# Side-chain changes in a minibinder for an SprT-like protein

The target is an SprT-like domain-containing protein from the Rhizobium/Agrobacterium group. The site spans a glutamate-bearing N-terminal helix, loops presenting tryptophan, histidine and proline, and a short strand. The binder has 63 residues, forming three helices and a tail. All structures here are modelled, and every change in binding is predicted rather than measured.

Target sequence: MADEAARRVYHWEEAFVEPRQSAADRLLTTDQCRDYVFRACAATGTRLPTIKFTKASHSPCKADLVSWQVILAEWGHSALTVLHETAHLATYESVRRGENGHGPSFVRMAIEFYSGFLGINRDFLLQSAERCGVFVGPPVSRISIPSNLSPFSDLEF

Starting binder, the first running best: MSIERIRFLLREIADKLSFDEFRVLRAALKYVRFKGITDDEEVERHYQIFRESFEKEDGSGIF

Computed backbone of the complex, before any changes:
Amino acid sequence: MADEAARRVYHWEEAFVEPRQSAADRLLTTDQCRDYVFRACAATGTRLPTIKFTKASHSPCKADLVSWQVILAEWGHSALTVLHETAHLATYESVRRGENGHGPSFVRMAIEFYSGFLGINRDFLLQSAERCGVFVGPPVSRISIPSNLSPFSDLEF
Amino acid sequence: MSIERIRFLLREIADKLSFDEFRVLRAALKYVRFKGITDDEEVERHYQIFRESFEKEDGSGIF
């Protein structure tokens, strides 16, 4: 099934989000991937998933809402990909109620993750999403994402 | 197919790509950047591997 919402989200991410991801965030170790999932789940009160690092290097990255997993092929070891998949888990309730998996709730959560963890300006994310025809849902209640790394960020987790 | 062609398709003519076409091109681009692959024939080879792999994937999960 062609999913117009997903195509628009992917276009928005490739055109406007990906270029603003730091070089360090484009290439993560498996421990760094785990850390991003943990922090995003903690920030949103999302139950921690298992993370499957697939051996097949050309397989999809995805979130499995039934088995509660984040599934990462090697090409998806980046902060943007990890946060994208985690946002699917964080918006599970909206999808369970029938919202498209790349619907407005997902997009709002993705914007909060990209601004909070990647440091990309929130207004830019909102405006670029609108420019791509991506509908953004209402603000979520409080999300506890650190605005900057602490002096001891490498030691906090 | 070249990296520049893939980037052009994803950024400039995205509205003409299906979701399935977009997913494959996007994954291929990320992979070749991740591996440092720049040769057009190798990029095309990996694109085709991604295409075949994604066609065989079951419908479980959200991408």

## Leu10Lys and Ala27Asn

Binder Leu10, in helix 1, lies against target Glu14, and Ala27, in helix 2, against target Trp75. The mutant ranks far worse and is dropped. Lys10 pairs with target Glu14 while binder Arg11 loses that salt bridge, so the new charge may only displace an existing partner. Asn27 still meets the tryptophan.

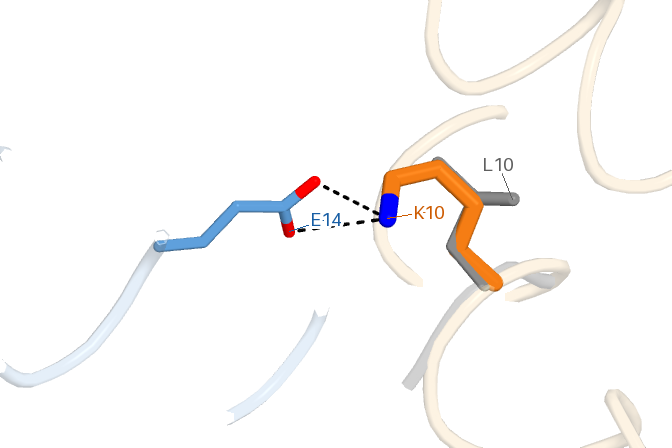
Leu10Lys beside target Glu14, with the old side chain gray, the new one orange and the target blue. Each close-up shows one of several predicted models, with close polar atoms joined by dashes; the discussion ignores those that don't recur across predictions.

## Phe19Tyr, Lys35Ser and Phe50Tyr

In helix 2, Phe19 covers target Asp3, Ala6 and Tyr10, and Lys35 pairs with target Glu74. Phe50, in helix 3, contacts target His58 and Trp75. Predicted affinity decreases sharply. Tyr50 gains hydrogen bonds, but Tyr19 leaves target Tyr10 and Ser35 has no steady partner, losses that probably outweigh the gain.

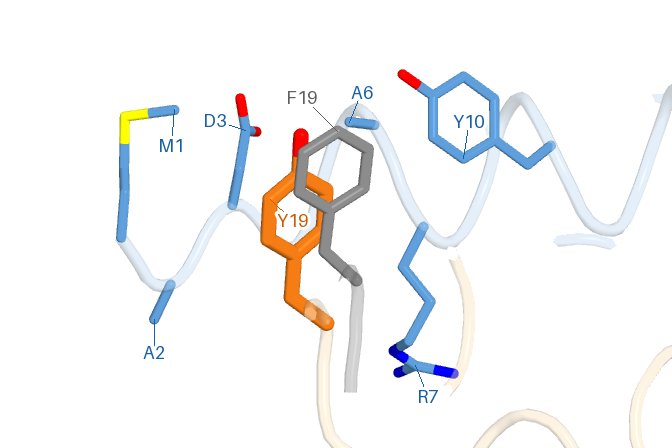
Phe19Tyr with target Asp3, Ala6, Arg7 and Tyr10.

## Phe50Leu, Asp58Asn and Ile62Val

Phe50 sits against target His58 and Trp75. In the tail, Asp58 pairs with target Lys62, while Ile62 makes a backbone hydrogen bond to target Ala63 and touches Leu65 and His88. The predicted effect is negative. Val62 preserves its contacts, so the likelier causes are Leu50 falling short of the tryptophan and neutral Asn58 giving up the salt bridge.

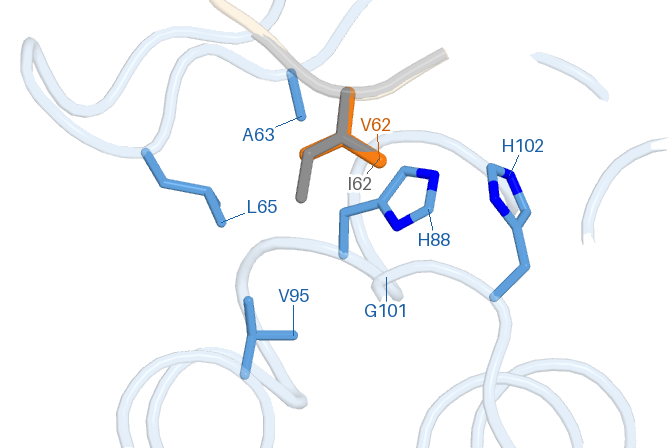
Ile62Val with target Ala63, Leu65 and His88.

## Lys30His and Arg33Lys

In helix 2, Lys30 pairs with target Glu18 and rests on Trp75. Arg33 pairs with target Glu14 but lies near positively charged target Arg26. This mutant ranks better and becomes the running best.

His30 hydrogen-bonds to target Glu14, and Lys33 only grazes target Glu18. Binder Arg26 gains a salt bridge to target Glu14 as binder Arg11 loses its own. Relief of charge repulsion may help, although neither change is tested alone.

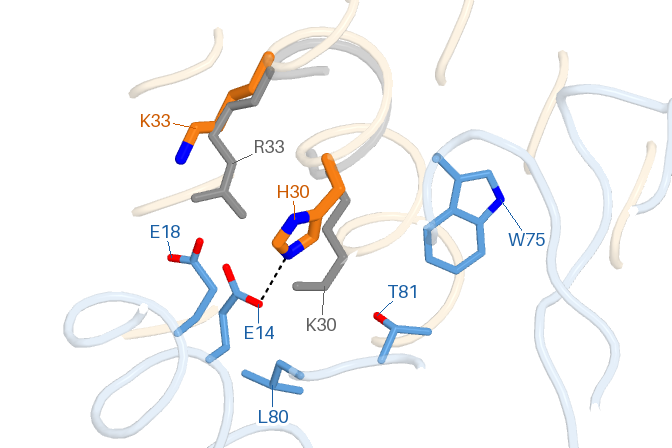
Lys30His and Arg33Lys with target Glu14, Glu18 and Trp75.

## Arg11Tyr, Arg23Lys and Arg26Asn

Binder Arg11 contacts target His11 and Ala15. Binder Arg23 and Arg26 lean on target Tyr10, the latter also pairing with Glu14. The calculation strongly disfavors the mutant. Tyr11 hydrogen-bonds to target Glu14, but Asn26 loses the salt bridge and Lys23 scarcely reaches the tyrosine. Removing positive charge beside an acidic helix is a plausible cost.

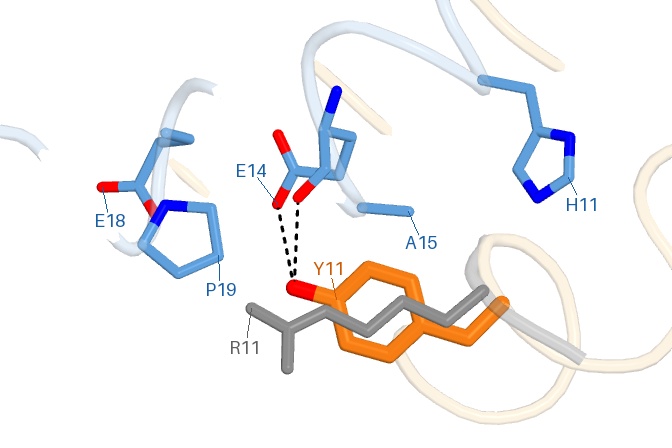
Arg11Tyr with target His11, Glu14 and Ala15.

## Asp15Tyr, Ala27Tyr and Ser60Glu

Asp15, in helix 1, brushes target Arg7, Ala27 meets target Trp75, and tail residue Ser60 hydrogen-bonds to target Lys62. The predicted effect is strongly negative. Tyr15 stays peripheral and Glu60 has no steady contact. Tyr27 reaches target Pro60 while binder Phe54 loses it, suggesting that the added ring crowds a neighbor out.

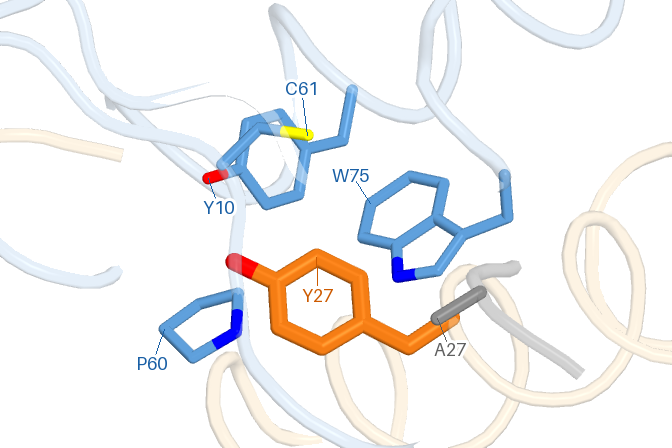
Ala27Tyr with target Tyr10, Pro60 and Trp75.

## Phe22Met, Leu29Arg and Glu57Asp

In helix 2, Phe22 spans target Arg7, Tyr10, His11 and Glu14, while Leu29 hardly reaches Glu14. Tail residue Glu57 rests on target Pro60. Predicted affinity increases, and all three changes join the running best.

Arg29 forms salt bridges with target Glu14, Glu18 and Asp25, Asp57 pairs with target Lys62, and Met22 retains most of the ring's contacts. Placing arginine's broad positive group among carboxylates is an attractive explanation, but its share cannot be separated from the others.

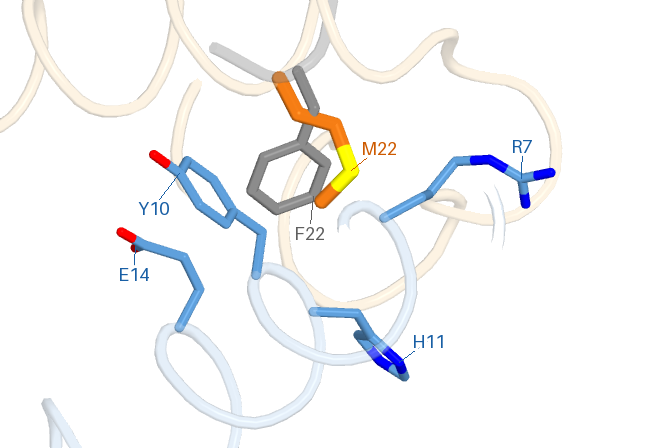
Phe22Met with target Arg7, Tyr10, His11 and Glu14.

## Arg26Phe, Phe54His and Phe63Asn

Binder Arg26 pairs with target Glu13 and Glu14 and hydrogen-bonds to the Tyr10 backbone. Phe54, in helix 3, covers target Ser59 and Pro60, and terminal Phe63 covers target Pro60 and Lys62. The mutant ranks worse. Phe26 reaches target Trp75 but cannot form salt bridges, His54 retains only the proline, and Asn63 trades packing for a hydrogen bond. Lost charge and lost nonpolar surface may both matter.

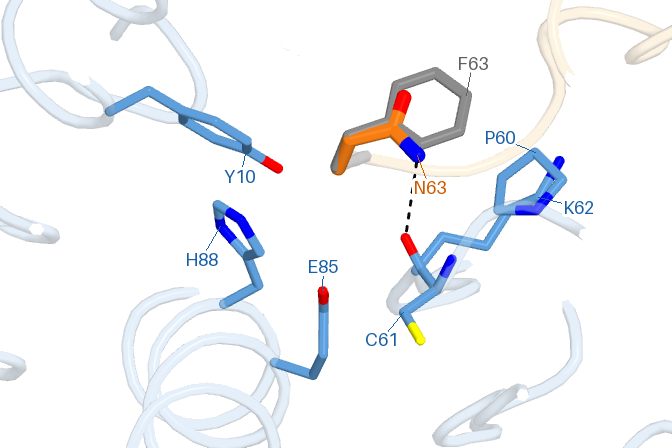
Phe63Asn with target Pro60, Cys61 and Lys62.

## Asp15Glu and Lys35Tyr

Asp15 sits at the edge of target Arg7, and Lys35 pairs with target Glu74. A large decrease in predicted affinity follows. Glu15 gains a backbone hydrogen bond to the arginine, and Tyr35 hydrogen-bonds to the glutamate. That neutral bond may be a poor substitute for a charge pair, though binder Arg26 also loses contacts.

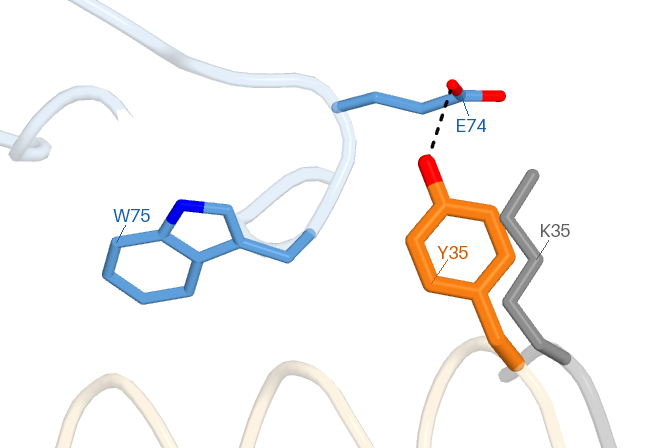
Lys35Tyr with target Glu74 and Trp75.

## Leu10Asn and Ile62Asn

Leu10 touches target Glu14, and Ile62 nestles among target Leu65, His88 and Gly101. The pair is heavily disfavored by the calculation. Asn10 keeps its contact. Asn62 retains the backbone bond to target Ala63 but rests only against His88, suggesting that this spot suits a nonpolar side chain.

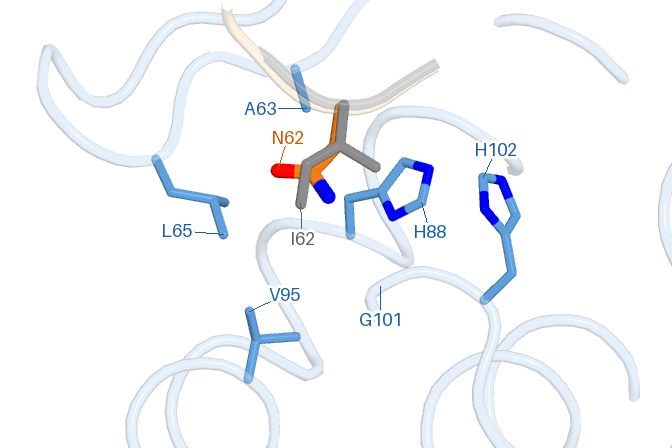
Ile62Asn with target Leu65, His88 and Gly101.

## Ala14Gly and Ile49Lys

Ala14, in helix 1, touches target His11, and Ile49, in helix 3, touches target His58. Predicted affinity is essentially unchanged, so the running best stays. Gly14 exchanges its contact for a backbone hydrogen bond to target Arg7. Lys49 still meets target His58, probably through its hydrocarbon stem.

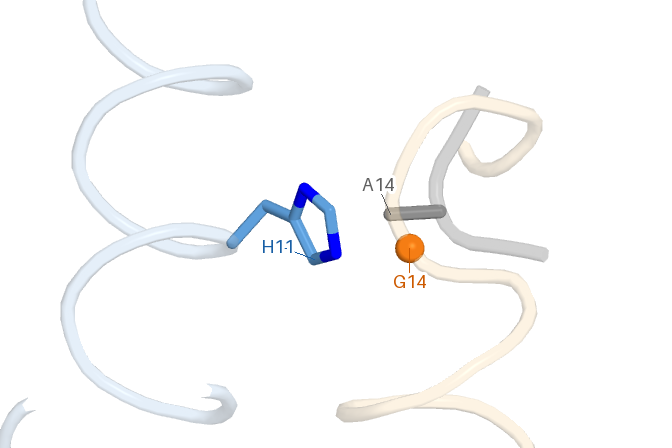
Ala14Gly beside target His11.

## Leu10Gln and Met22Arg

Leu10 borders target Glu14, and Met22 lies across target Arg7, Tyr10 and His11. Here the predicted effect is negative. Gln10 keeps its contact. Arg22 leaves target Arg7 and pairs with Glu14, while binder Arg29 loses that bridge. The two arginines may be competing for one carboxylate.

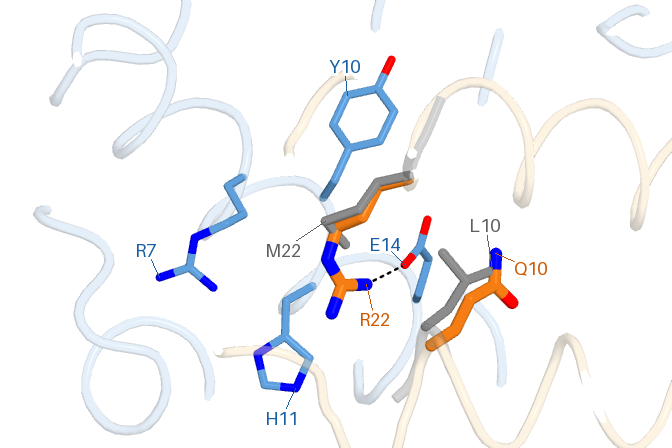
Met22Arg and Leu10Gln with target Arg7, Tyr10, His11 and Glu14.

## Leu17Val, Ser60His and Gly61Pro

Loop residue Leu17 grazes target Arg7. Ser60 hydrogen-bonds to target Lys62, and Gly61 skims the same strand. The result ranks far worse. Val17 stays marginal, His60 loses the hydrogen bonds, and Pro61 presses against target Lys62 and Asp64. Replacing flexible glycine with proline may also strain the tail.

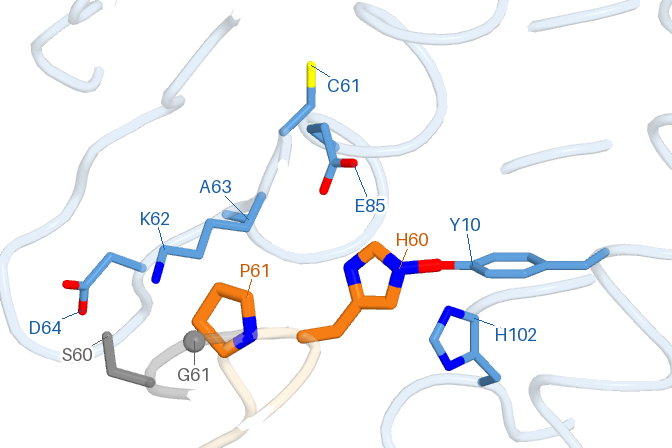
Gly61Pro and Ser60His with target Lys62, Ala63 and Asp64.

## Ile62Val and Phe63Ile

Ile62 contacts target Leu65, His88 and Gly101, and Phe63 contacts target Pro60 and Lys62. Predicted affinity decreases. The backbone hydrogen bonds survive, but Val62 no longer reaches the glycine, nor Ile63 the proline. Size and shape appear to matter alongside hydrophobicity.

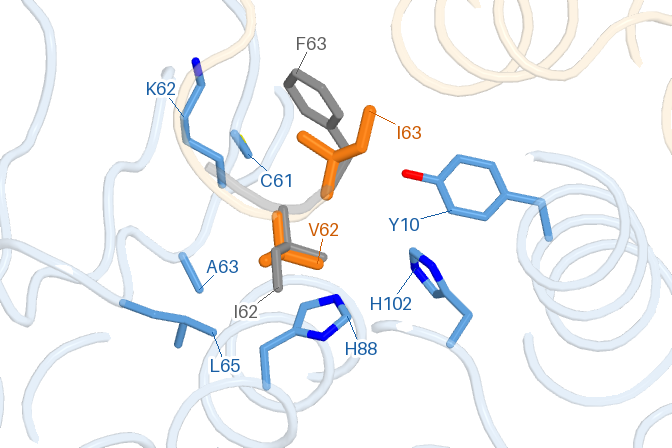
Phe63Ile and Ile62Val with target Lys62, Leu65 and His88.

## Ala14Thr and Phe63Lys

Ala14 meets target His11, while the Phe63 ring lies on target Pro60 and Lys62. The calculation disfavors this mutant. Thr14 keeps its contact and adds a backbone hydrogen bond to target Arg7. Lys63 loses the proline and brings positive charge near target Lys62, making it the likelier cause.

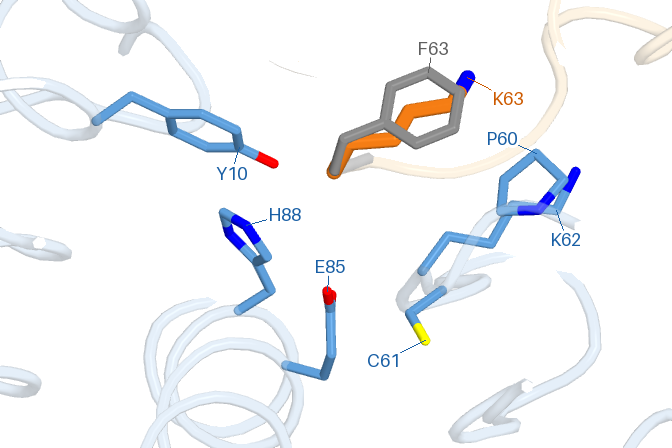
Phe63Lys with target Tyr10, Pro60 and Lys62.

## Phe19Arg, Arg26Tyr and Ile49Met

Phe19 covers target Asp3, Ala6 and Tyr10, binder Arg26 bridges target Glu13 and Glu14, and Ile49 touches target His58. The predicted effect is large and negative. Arg19 pairs with target Asp3, Tyr26 hydrogen-bonds to target Glu13, and Met49 keeps its contact. However, positions 19 and 26 both leave target Tyr10 and the glutamate bridges from 26 disappear, which probably costs more.

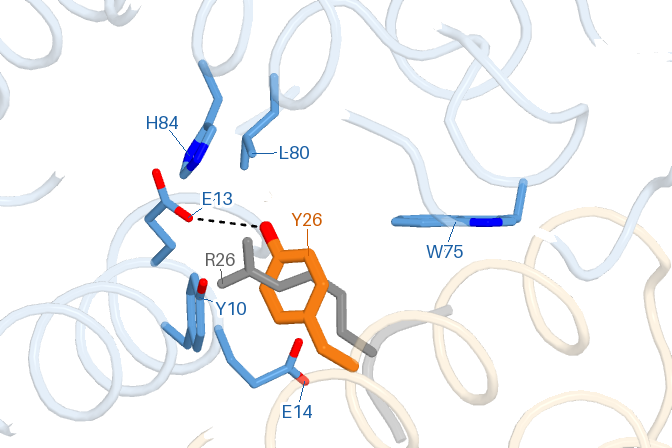
Arg26Tyr with target Tyr10, Glu13, Glu14 and Trp75.

## Leu17Tyr, Phe50Met and Asp57Val

Leu17 brushes target Arg7, Phe50 contacts target His58 and Trp75, and Asp57 touches target Pro60 and pairs with Lys62. Predicted affinity decreases steeply. Tyr17 has no steady partner, Met50 loses the tryptophan, and Val57 loses the salt bridge. Similar losses accompany Phe50Leu with Asp58Asn, suggesting that at least one of these interactions matters.

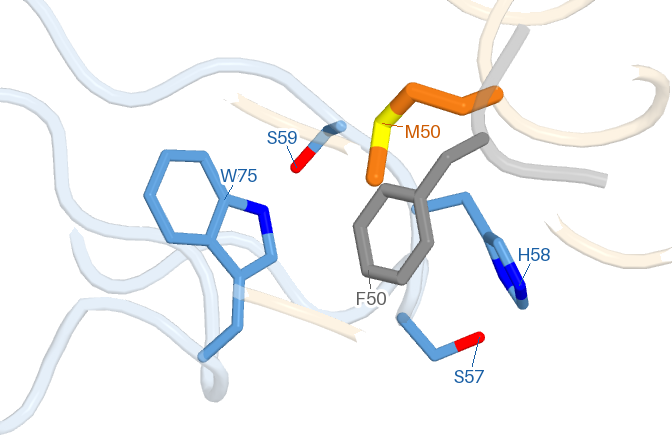
Phe50Met with target His58 and Trp75.

## Asp15Ile, Leu17Tyr and Phe63Asp

Asp15 and Leu17 lie at the fringe of target Arg7, and Phe63 rests on target Pro60 and Lys62. The mutant ranks far worse. Ile15 and Tyr17 make little contact. Asp63 adds backbone hydrogen bonds to target His88 and His102, which seemingly cannot replace the ring's packing. Helix 1 also loses contacts, so the cause may be shared.

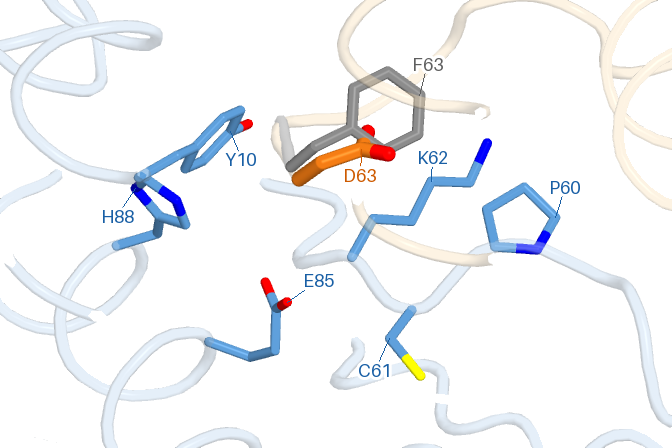
Phe63Asp with target Pro60, Lys62 and His88.

## The overall best design

The best design carries Phe22Met, Leu29Arg, Lys30His, Arg33Lys and Glu57Asp. It ranks far better than the start, and its interface is predicted with confidence.

Final sequence: MSIERIRFLLREIADKLSFDEMRVLRAARHYVKFKGITDDEEVERHYQIFRESFEKDDGSGIF

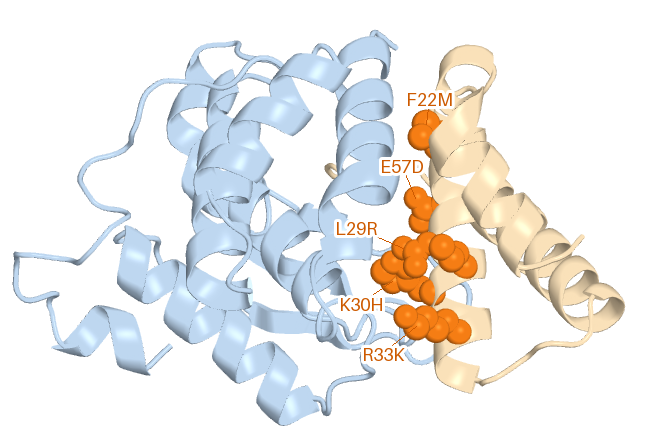
The final complex, with the target pale blue, the binder pale orange and the changed side chains as orange spheres.

## What this target wants from a binder

Every mutant combines changes, so preferences at single positions are inferences. The predictions favor positive side chains along binder helix 2: Arg26 facing target Glu13 and Glu14, Arg29 facing Glu14, Glu18 and Asp25, Lys33 facing Asp25, and Lys35 facing Glu74.

They also favor nonpolar packing, with binder Phe19 and Met22 around target Tyr10, Phe50 against target His58 and Trp75, and Phe54 on target Pro60. Binder His30 and a small Ala27 fit beside target Trp75. In the tail, Asp57, Asp58 and Ser60 supply polar partners for target Lys62, while Ile62 and Phe63 combine backbone hydrogen bonds with hydrophobic bulk. Binder positions 14 and 49 appear more tolerant.

The predictions disfavor designs that remove charge at binder position 26 or 35, add competing positive charge at 10 or 22, enlarge 27, replace Ser60, or make 50, 62 or 63 smaller or more polar. New hydrogen bonds seldom appear to repay a lost salt bridge or well-seated ring.